# Side-chain replacements in a minibinder against a histidine kinase

The starting design is a helical, 78-residue minibinder. Its target is a histidine kinase from an Acidobacteriota bacterium, possibly just one domain. All structures and binding outcomes here are computed, not measured.

Target: MISDRLEKLVEEMVDRGVQFDDAVREFEKRFIARVLGHCDGSLTKTADTLGMHRNTLTRKMGQYRIKRRAG

Starting design: SIEDLVKKASDLLADAMEEAKKGNVLSIPDIKGVGLAFTITSFAALKEGKLSKKEVKEKMETLDEFLDLAVKVKLANQ

In silico complex, binder last:
Amino acid sequence: MISDRLEKLVEEMVDRGVQFDDAVREFEKRFIARVLGHCDGSLTKTADTLGMHRNTLTRKMGQYRIKRRAG
Amino acid sequence: SIEDLVKKASDLLADAMEEAKKGNVLSIPDIKGVGLAFTITSFAALKEGKLSKKEVKEKMETLDEFLDLAVKVKLANQ
Repeated sequence: MISDRLEKLVEEMVDRGVQFDDAVREFEKRFIARVLGHCDGSLTKTADTLGMHRNTLTRKMGQYRIKRRAG
Repeated sequence: SIEDLVKKASDLLADAMEEAKKGNVLSIPDIKGVGLAFTITSFAALKEGKLSKKEVKEKMETLDEFLDLAVKVKLANQ
């Protein structure tokens, strides 16, 4: 269904040689910020939801200048 | 073409958004993958001159709406 369509789309993107460096950063920044917001700023819950270690999350938040409280 | 990829990514995100509106839980990999494909194709189209900066800004607003809804539904079902 969604996952099958996604796999086909990704294959087409790879076949077309789509470049994604800046897009990956922009997406990850937004995704971390949205999950963090829904987790009420909890770093532990955010890291668990994203499937990453808390130390990795903290490093990426520093890199992207994401604050625990979006305001 | 990049336009075809943009359309396919947009259609997929819209369908995933409809699933989330129904309360159907998308996995984190699916949320990430759908959102990432949408973002990548939007930026690639910008670089090729097929989308304007304004159009990409609008697409990023759509991405934010999708992420908000899909993440909300995922977390509500924990």

The binder's first helix lies along target Ile2 to Arg16. Its second covers a hydrophobic stretch including target Met13, Phe27 and Phe31, and its third runs past target Arg30, Arg34 and His38. Each step modifies the incumbent, the best design so far, and every replacement is in the binder.

## Step 1: Lys32→Leu, Thr39→Ser, Leu75→Met

Were the binder to take on these three replacements, the predicted result would be a large loss of binding. Leu32 keeps lysine's contacts with target Phe27 and Phe31. Ser39 exchanges packing on target Ala23 and Phe27 for a hydrogen bond to the Ala23 backbone. Met75 stays on target His38 but trades Thr49 for Cys39. No single replacement can be blamed.

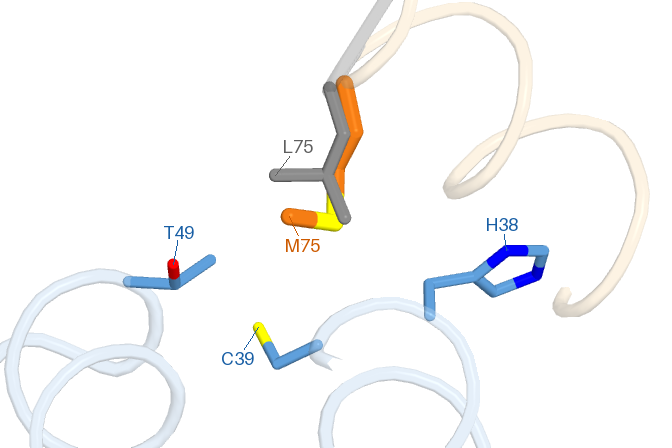
Leu75→Met beside target His38, Cys39 and Thr49, with the old side chain gray, the new one orange and target residues blue. Dashes in these pictures mark polar contacts in a single prediction; some don't hold up in repeat predictions, and the text doesn't count them.

## Step 2: Ala37→His

Set against the incumbent, the Ala37→His variant is indistinguishable in predicted binding. In the second helix, histidine retains alanine's contacts with target Leu9 and Met13 and also reaches Val10. The ring apparently fits without adding value, so alanine stays.

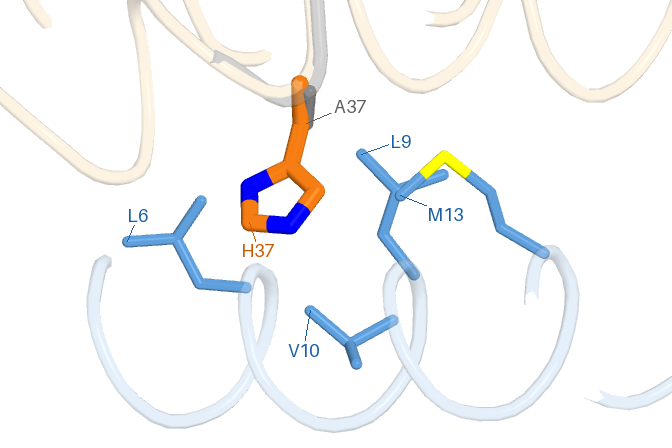
Ala37→His with target Leu9, Val10 and Met13.

## Step 3: Leu36→Glu, Ile40→Thr, Ala76→Lys

This triple variant seems, in the model, to bind more strongly than the incumbent. Glu36 keeps target Phe27 but lets go of Val24. The smaller Thr40 keeps target Met13 and Phe20 while releasing Val18 and Ala23. Position 76 has no steady contact before or after. The reduced packing does not explain the gain, and all three are carried forward without individual credit.

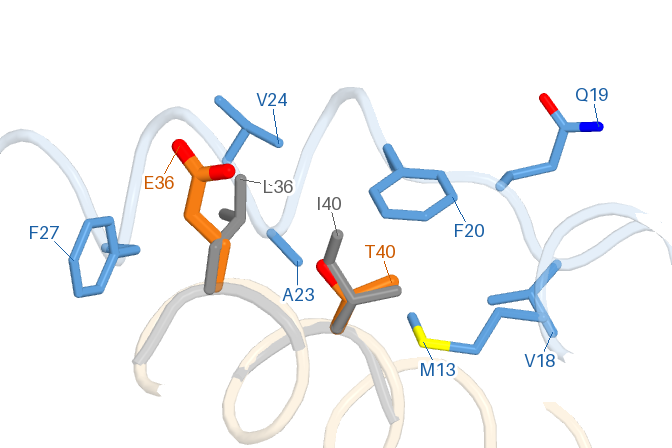
Ile40→Thr and Leu36→Glu with target Met13, Phe20, Val24 and Phe27.

## Step 4: Gly35→Leu

Prediction places Gly35→Leu far below the incumbent. Glycine, in the second helix, only grazes target Phe27, whereas leucine packs against Phe27 and Phe31. However, binder Leu63 and Leu67 lose Phe27, and binder Met60 loses target Arg30. The added bulk probably displaces the third helix's contacts.

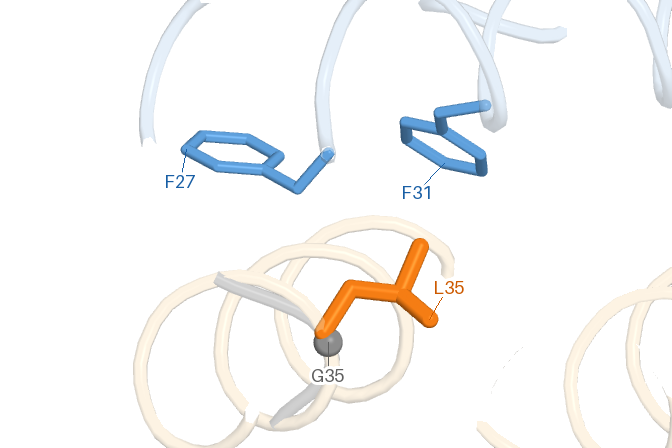
Gly35→Leu with target Phe27 and Phe31.

## Step 5: Gly35→Met

Placed in the incumbent, Gly35→Met appears highly unfavorable to predicted binding. Methionine also reaches target Phe27 and Phe31, and binder Leu67 again loses Phe27. Even a flexible, unbranched chain seems too large for the space glycine leaves.

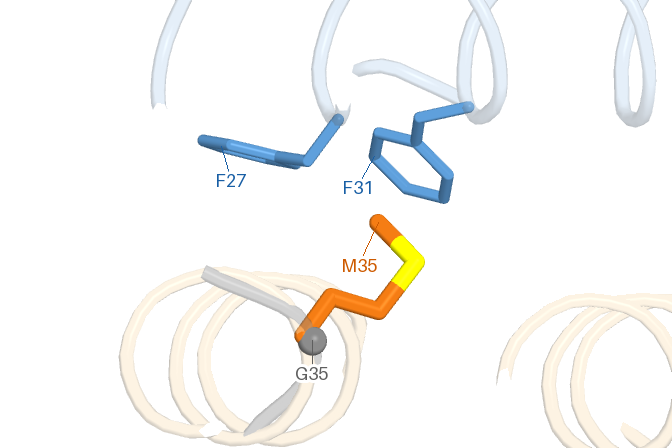
Gly35→Met with target Phe27 and Phe31.

## Step 6: Leu75→Tyr

With Leu75→Tyr, the binder would be expected to lose binding strength. Near the end of the third helix, tyrosine keeps target His38 but exchanges Thr49 for Cys39. A broad, rigid ring may suit this spot less well than leucine.

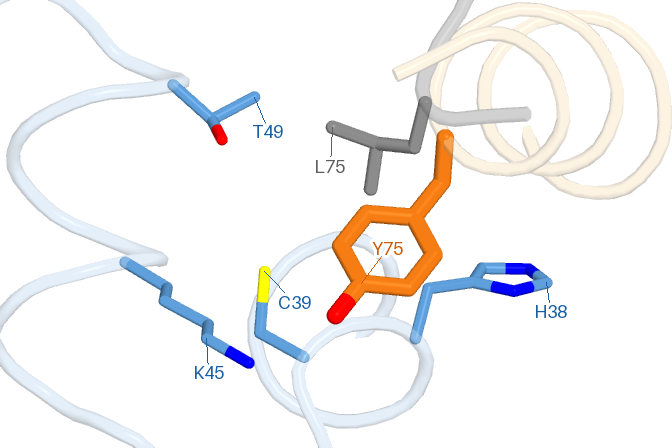
Leu75→Tyr with target His38, Cys39 and Thr49.

## Step 7: Asp11→Ile

The Asp11→Ile variant matches the incumbent in computed binding. Both side chains merely brush target Arg5 from the first helix, so the charge here probably matters little. Aspartate remains.

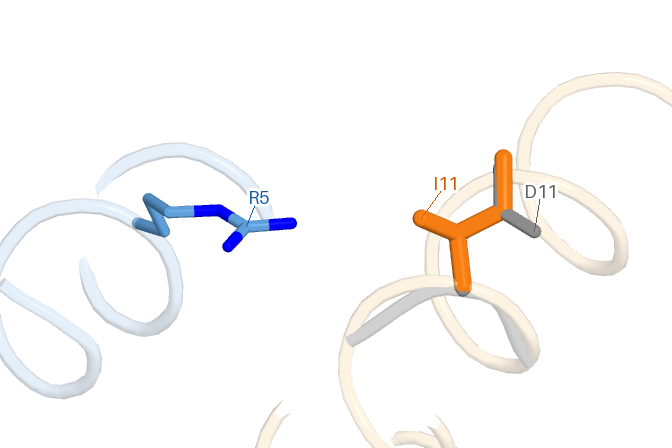
Asp11→Ile with target Arg5.

## Step 8: Leu63→Tyr

The Leu63→Tyr variant is predicted to bind far less strongly than the incumbent. Like leucine, this third-helix tyrosine packs on target Phe27, and it adds contact with Arg30 and a hydrogen bond to the Phe27 backbone. Meanwhile, binder Leu67 loses Phe27 and binder Thr39 loses target Ala23. Crowding plausibly outweighs the new bond.

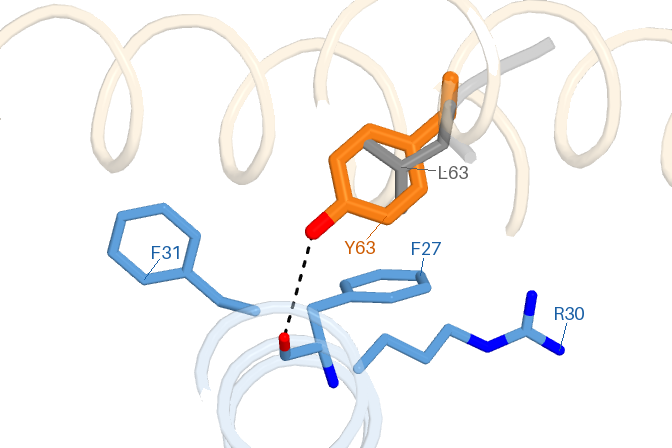
Leu63→Tyr with target Phe27, Arg30 and Phe31.

## Step 9: Lys74→Ile

Modelling puts Lys74→Ile above the incumbent, and it is carried forward. Lysine has no steady contact, and isoleucine only skims target Thr49. Binder Leu75 gains target Cys39 and binder Glu36 gains Val24, while other contacts lapse, including that of binder Thr39 with target Phe27. The benefit may be indirect, through reseating of the third helix's end.

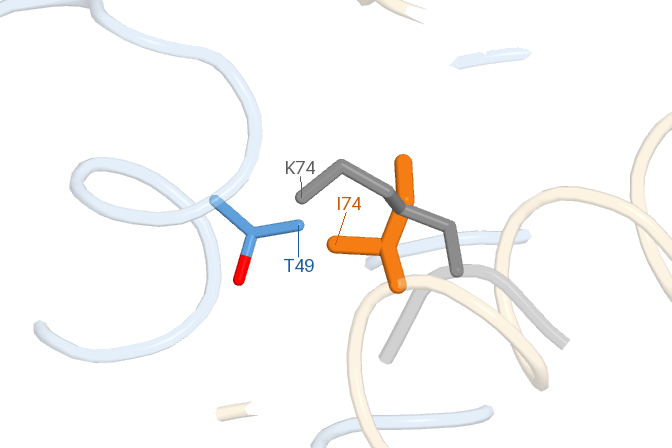
Lys74→Ile with target Thr49.

## Step 10: Val71→Leu

In the incumbent, Val71→Leu seems unfavorable to computed binding. Leucine keeps valine's contacts with target Val35 and His38 and extends to Arg34, but binder Ile28 loses target Phe31 and binder Glu36 loses Val24. The longer third-helix side chain may nudge the second helix out of place.

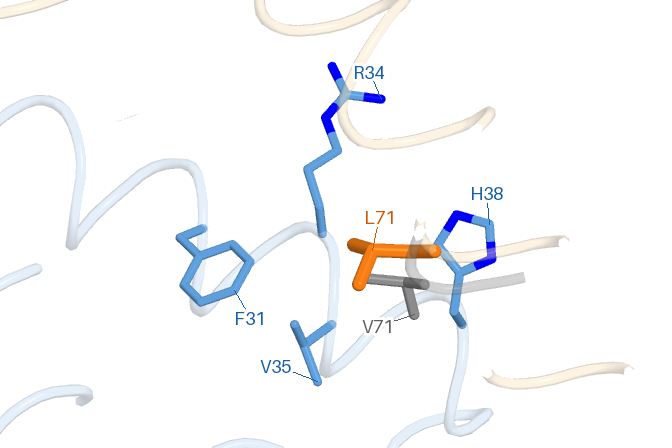
Val71→Leu with target Arg34, Val35 and His38.

## Step 11: Ile31→Met

Were the binder to adopt Ile31→Met, predicted binding would fall sharply. Both residues pack on target Phe31 from the second helix, but with methionine, binder Ile28 loses that ring while binder Val71 gains it. Isoleucine's compact, branched shape may organize this cluster better.

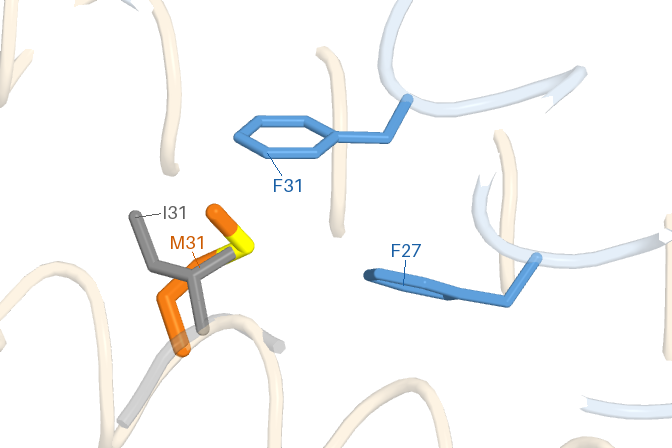
Ile31→Met with target Phe27 and Phe31.

## Step 12: Leu5→Ala, Thr39→Asn, Leu67→Ile

Compared with the incumbent, this variant is far inferior in modelled binding. Ala5 gives up leucine's packing on target Glu12, Met13 and Arg16, and just grazes Leu9. Asn39 replaces packing on target Ala23 with a hydrogen bond to its backbone and touches Phe27. Ile67 keeps leucine's partners, while binder Phe43 loses target Asp22, Ala23 and Glu26. The lost packing is a plausible cause, but no replacement is isolated.

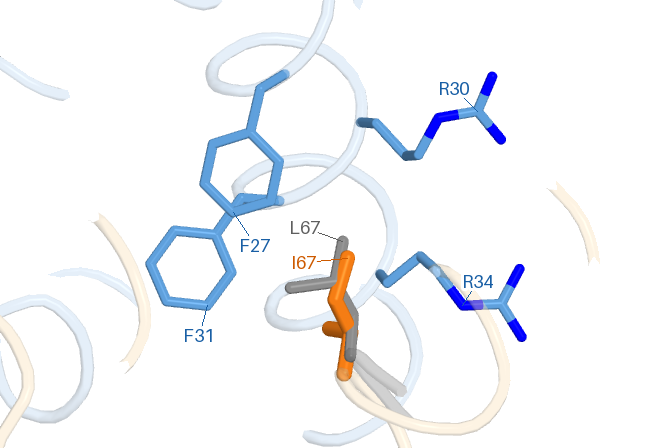
Leu67→Ile with target Phe27, Arg30, Phe31 and Arg34.

## Step 13: Leu75→Tyr alongside Ile74

Here the Leu75→Tyr variant is expected to bind much less strongly than the incumbent. Tyrosine keeps leucine's contacts with target His38, Cys39 and Thr49 and adds a hydrogen bond to Thr49, while binder Asp68 stops packing on target Arg34. Since Thr49 is retained this time, the ring's shape better explains both tyrosine results than losing that contact does.

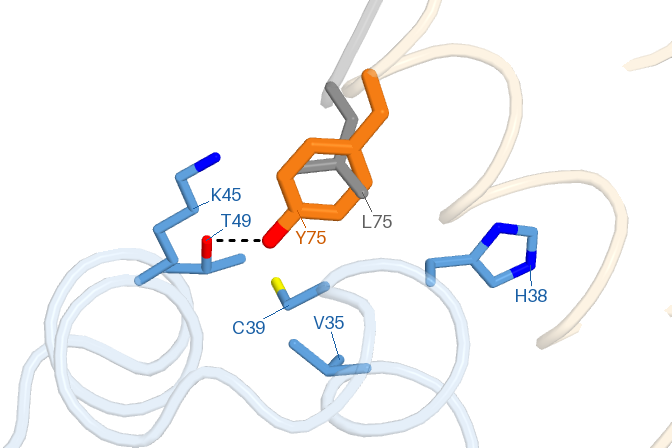
Leu75→Tyr with target His38, Cys39, Lys45 and Thr49.

## Step 14: Asp30→Leu

Prediction ranks Asp30→Leu above the incumbent, and it is kept. Both second-helix residues contact target Ile2 and Ser3, but leucine likely suits the nonpolar Ile2 better than a carboxylate, which is costly to strip of water. Binder Leu12 gains target Leu9 and binder Asp15 gains Ile2, although binder Leu5 and Lys8 stop packing on target Glu12.

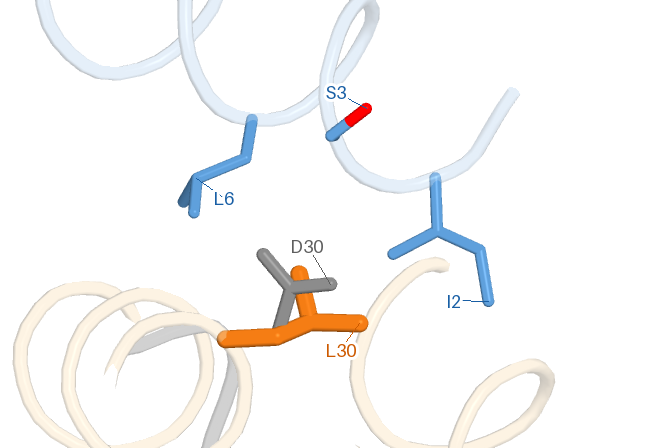
Asp30→Leu with target Ile2, Ser3 and Leu6.

## Step 15: Gly35→Trp

Introduced into the incumbent, Gly35→Trp looks very unfavorable to predicted binding. Where glycine hardly meets the target, tryptophan spreads over Ala23, Val24, Glu26 and Phe27. Binder Lys32 loses target Phe31 and binder Glu36 loses Phe27. As with leucine and methionine, bulk here seems to displace existing packing.

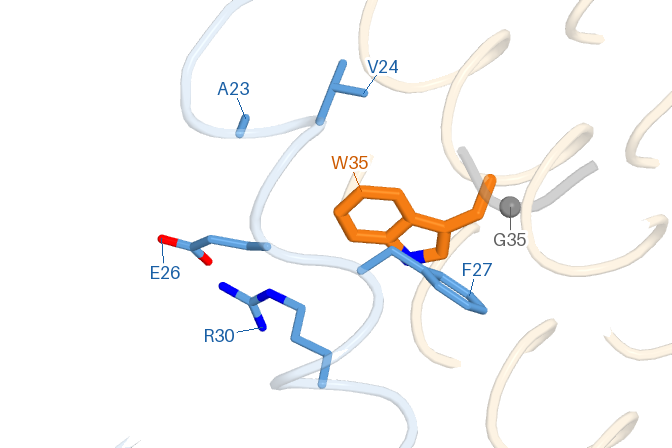
Gly35→Trp with target Ala23, Val24, Glu26 and Phe27.

## Step 16: Asp11→Ile, Thr39→Trp, Ile74→Gln

Together, these replacements would bring a large predicted loss of binding. Ile11 and Gln74 remain marginal contacts of target Arg5 and Thr49, respectively. Trp39 keeps target Ala23, hydrogen-bonds to its backbone and reaches Glu26, Phe27 and Arg30, while binder Lys8 and Leu12 lose target Leu9. Asp11→Ile alone was neutral earlier, which points toward the other two without separating them.

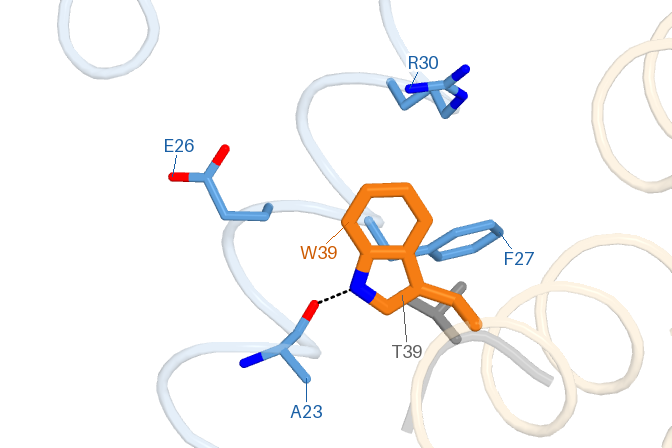
Thr39→Trp with target Ala23, Glu26, Phe27 and Arg30.

## Step 17: Phe43→Ile

Against the incumbent, the Phe43→Ile variant shows about the same computed binding. In the second helix, isoleucine keeps target Ala23 but releases Asp22 and Glu26. Binder Thr40 gains Ala23 and binder Lys47 forms a salt bridge with Asp22, perhaps compensating. Phenylalanine stays.

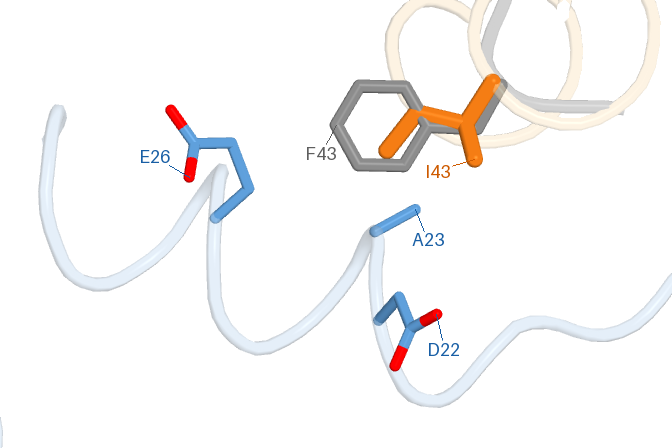
Phe43→Ile with target Asp22, Ala23 and Glu26.

## The final design

The best design overall comes from step 14 and carries Asp30→Leu, Leu36→Glu, Ile40→Thr, Lys74→Ile and Ala76→Lys. Its interface is modelled confidently, and its predicted binding is far better than the starting design's.

Final design: SIEDLVKKASDLLADAMEEAKKGNVLSIPLIKGVGEAFTTTSFAALKEGKLSKKEVKEKMETLDEFLDLAVKVILKNQ

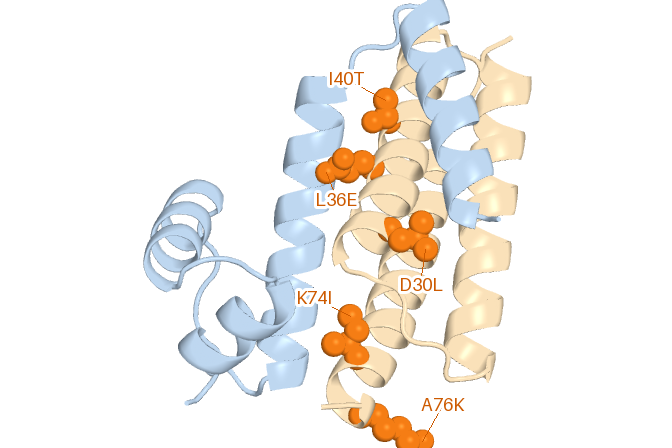
The final complex, with the target pale blue, the binder pale orange and side chains that differ from the start as orange spheres.

## What this target wants from a binder

The predictions favor closely fitted, mostly aliphatic packing around target Phe27 and Phe31, supplied by binder Ile28, Ile31, Leu63 and Leu67 with Lys32 and Glu36 alongside, and no side chain at Gly35. Binder Leu5, Leu12 and Leu30 cover the target's first helix, while Val71 and Leu75 fit around target His38, with isoleucine preferred to lysine at binder position 74.

Salt bridges flank this packing, joining binder Lys8, Asp15, Glu48, Asp64 and Asp68 to target Glu12, Arg5, Arg16, Arg30 and Arg34, respectively, though none is tested directly. Binder positions 11, 37 and 43 tolerate the alternatives tried.

The predictions disfavor bulk at binder position 35, tyrosine at 63 or 75, methionine at 31 and leucine at 71. Keeping Thr39 is the cautious choice, since its replacements appear only in unfavorable combinations. On this surface, an added contact or hydrogen bond tends not to help when it disturbs the neighboring packing.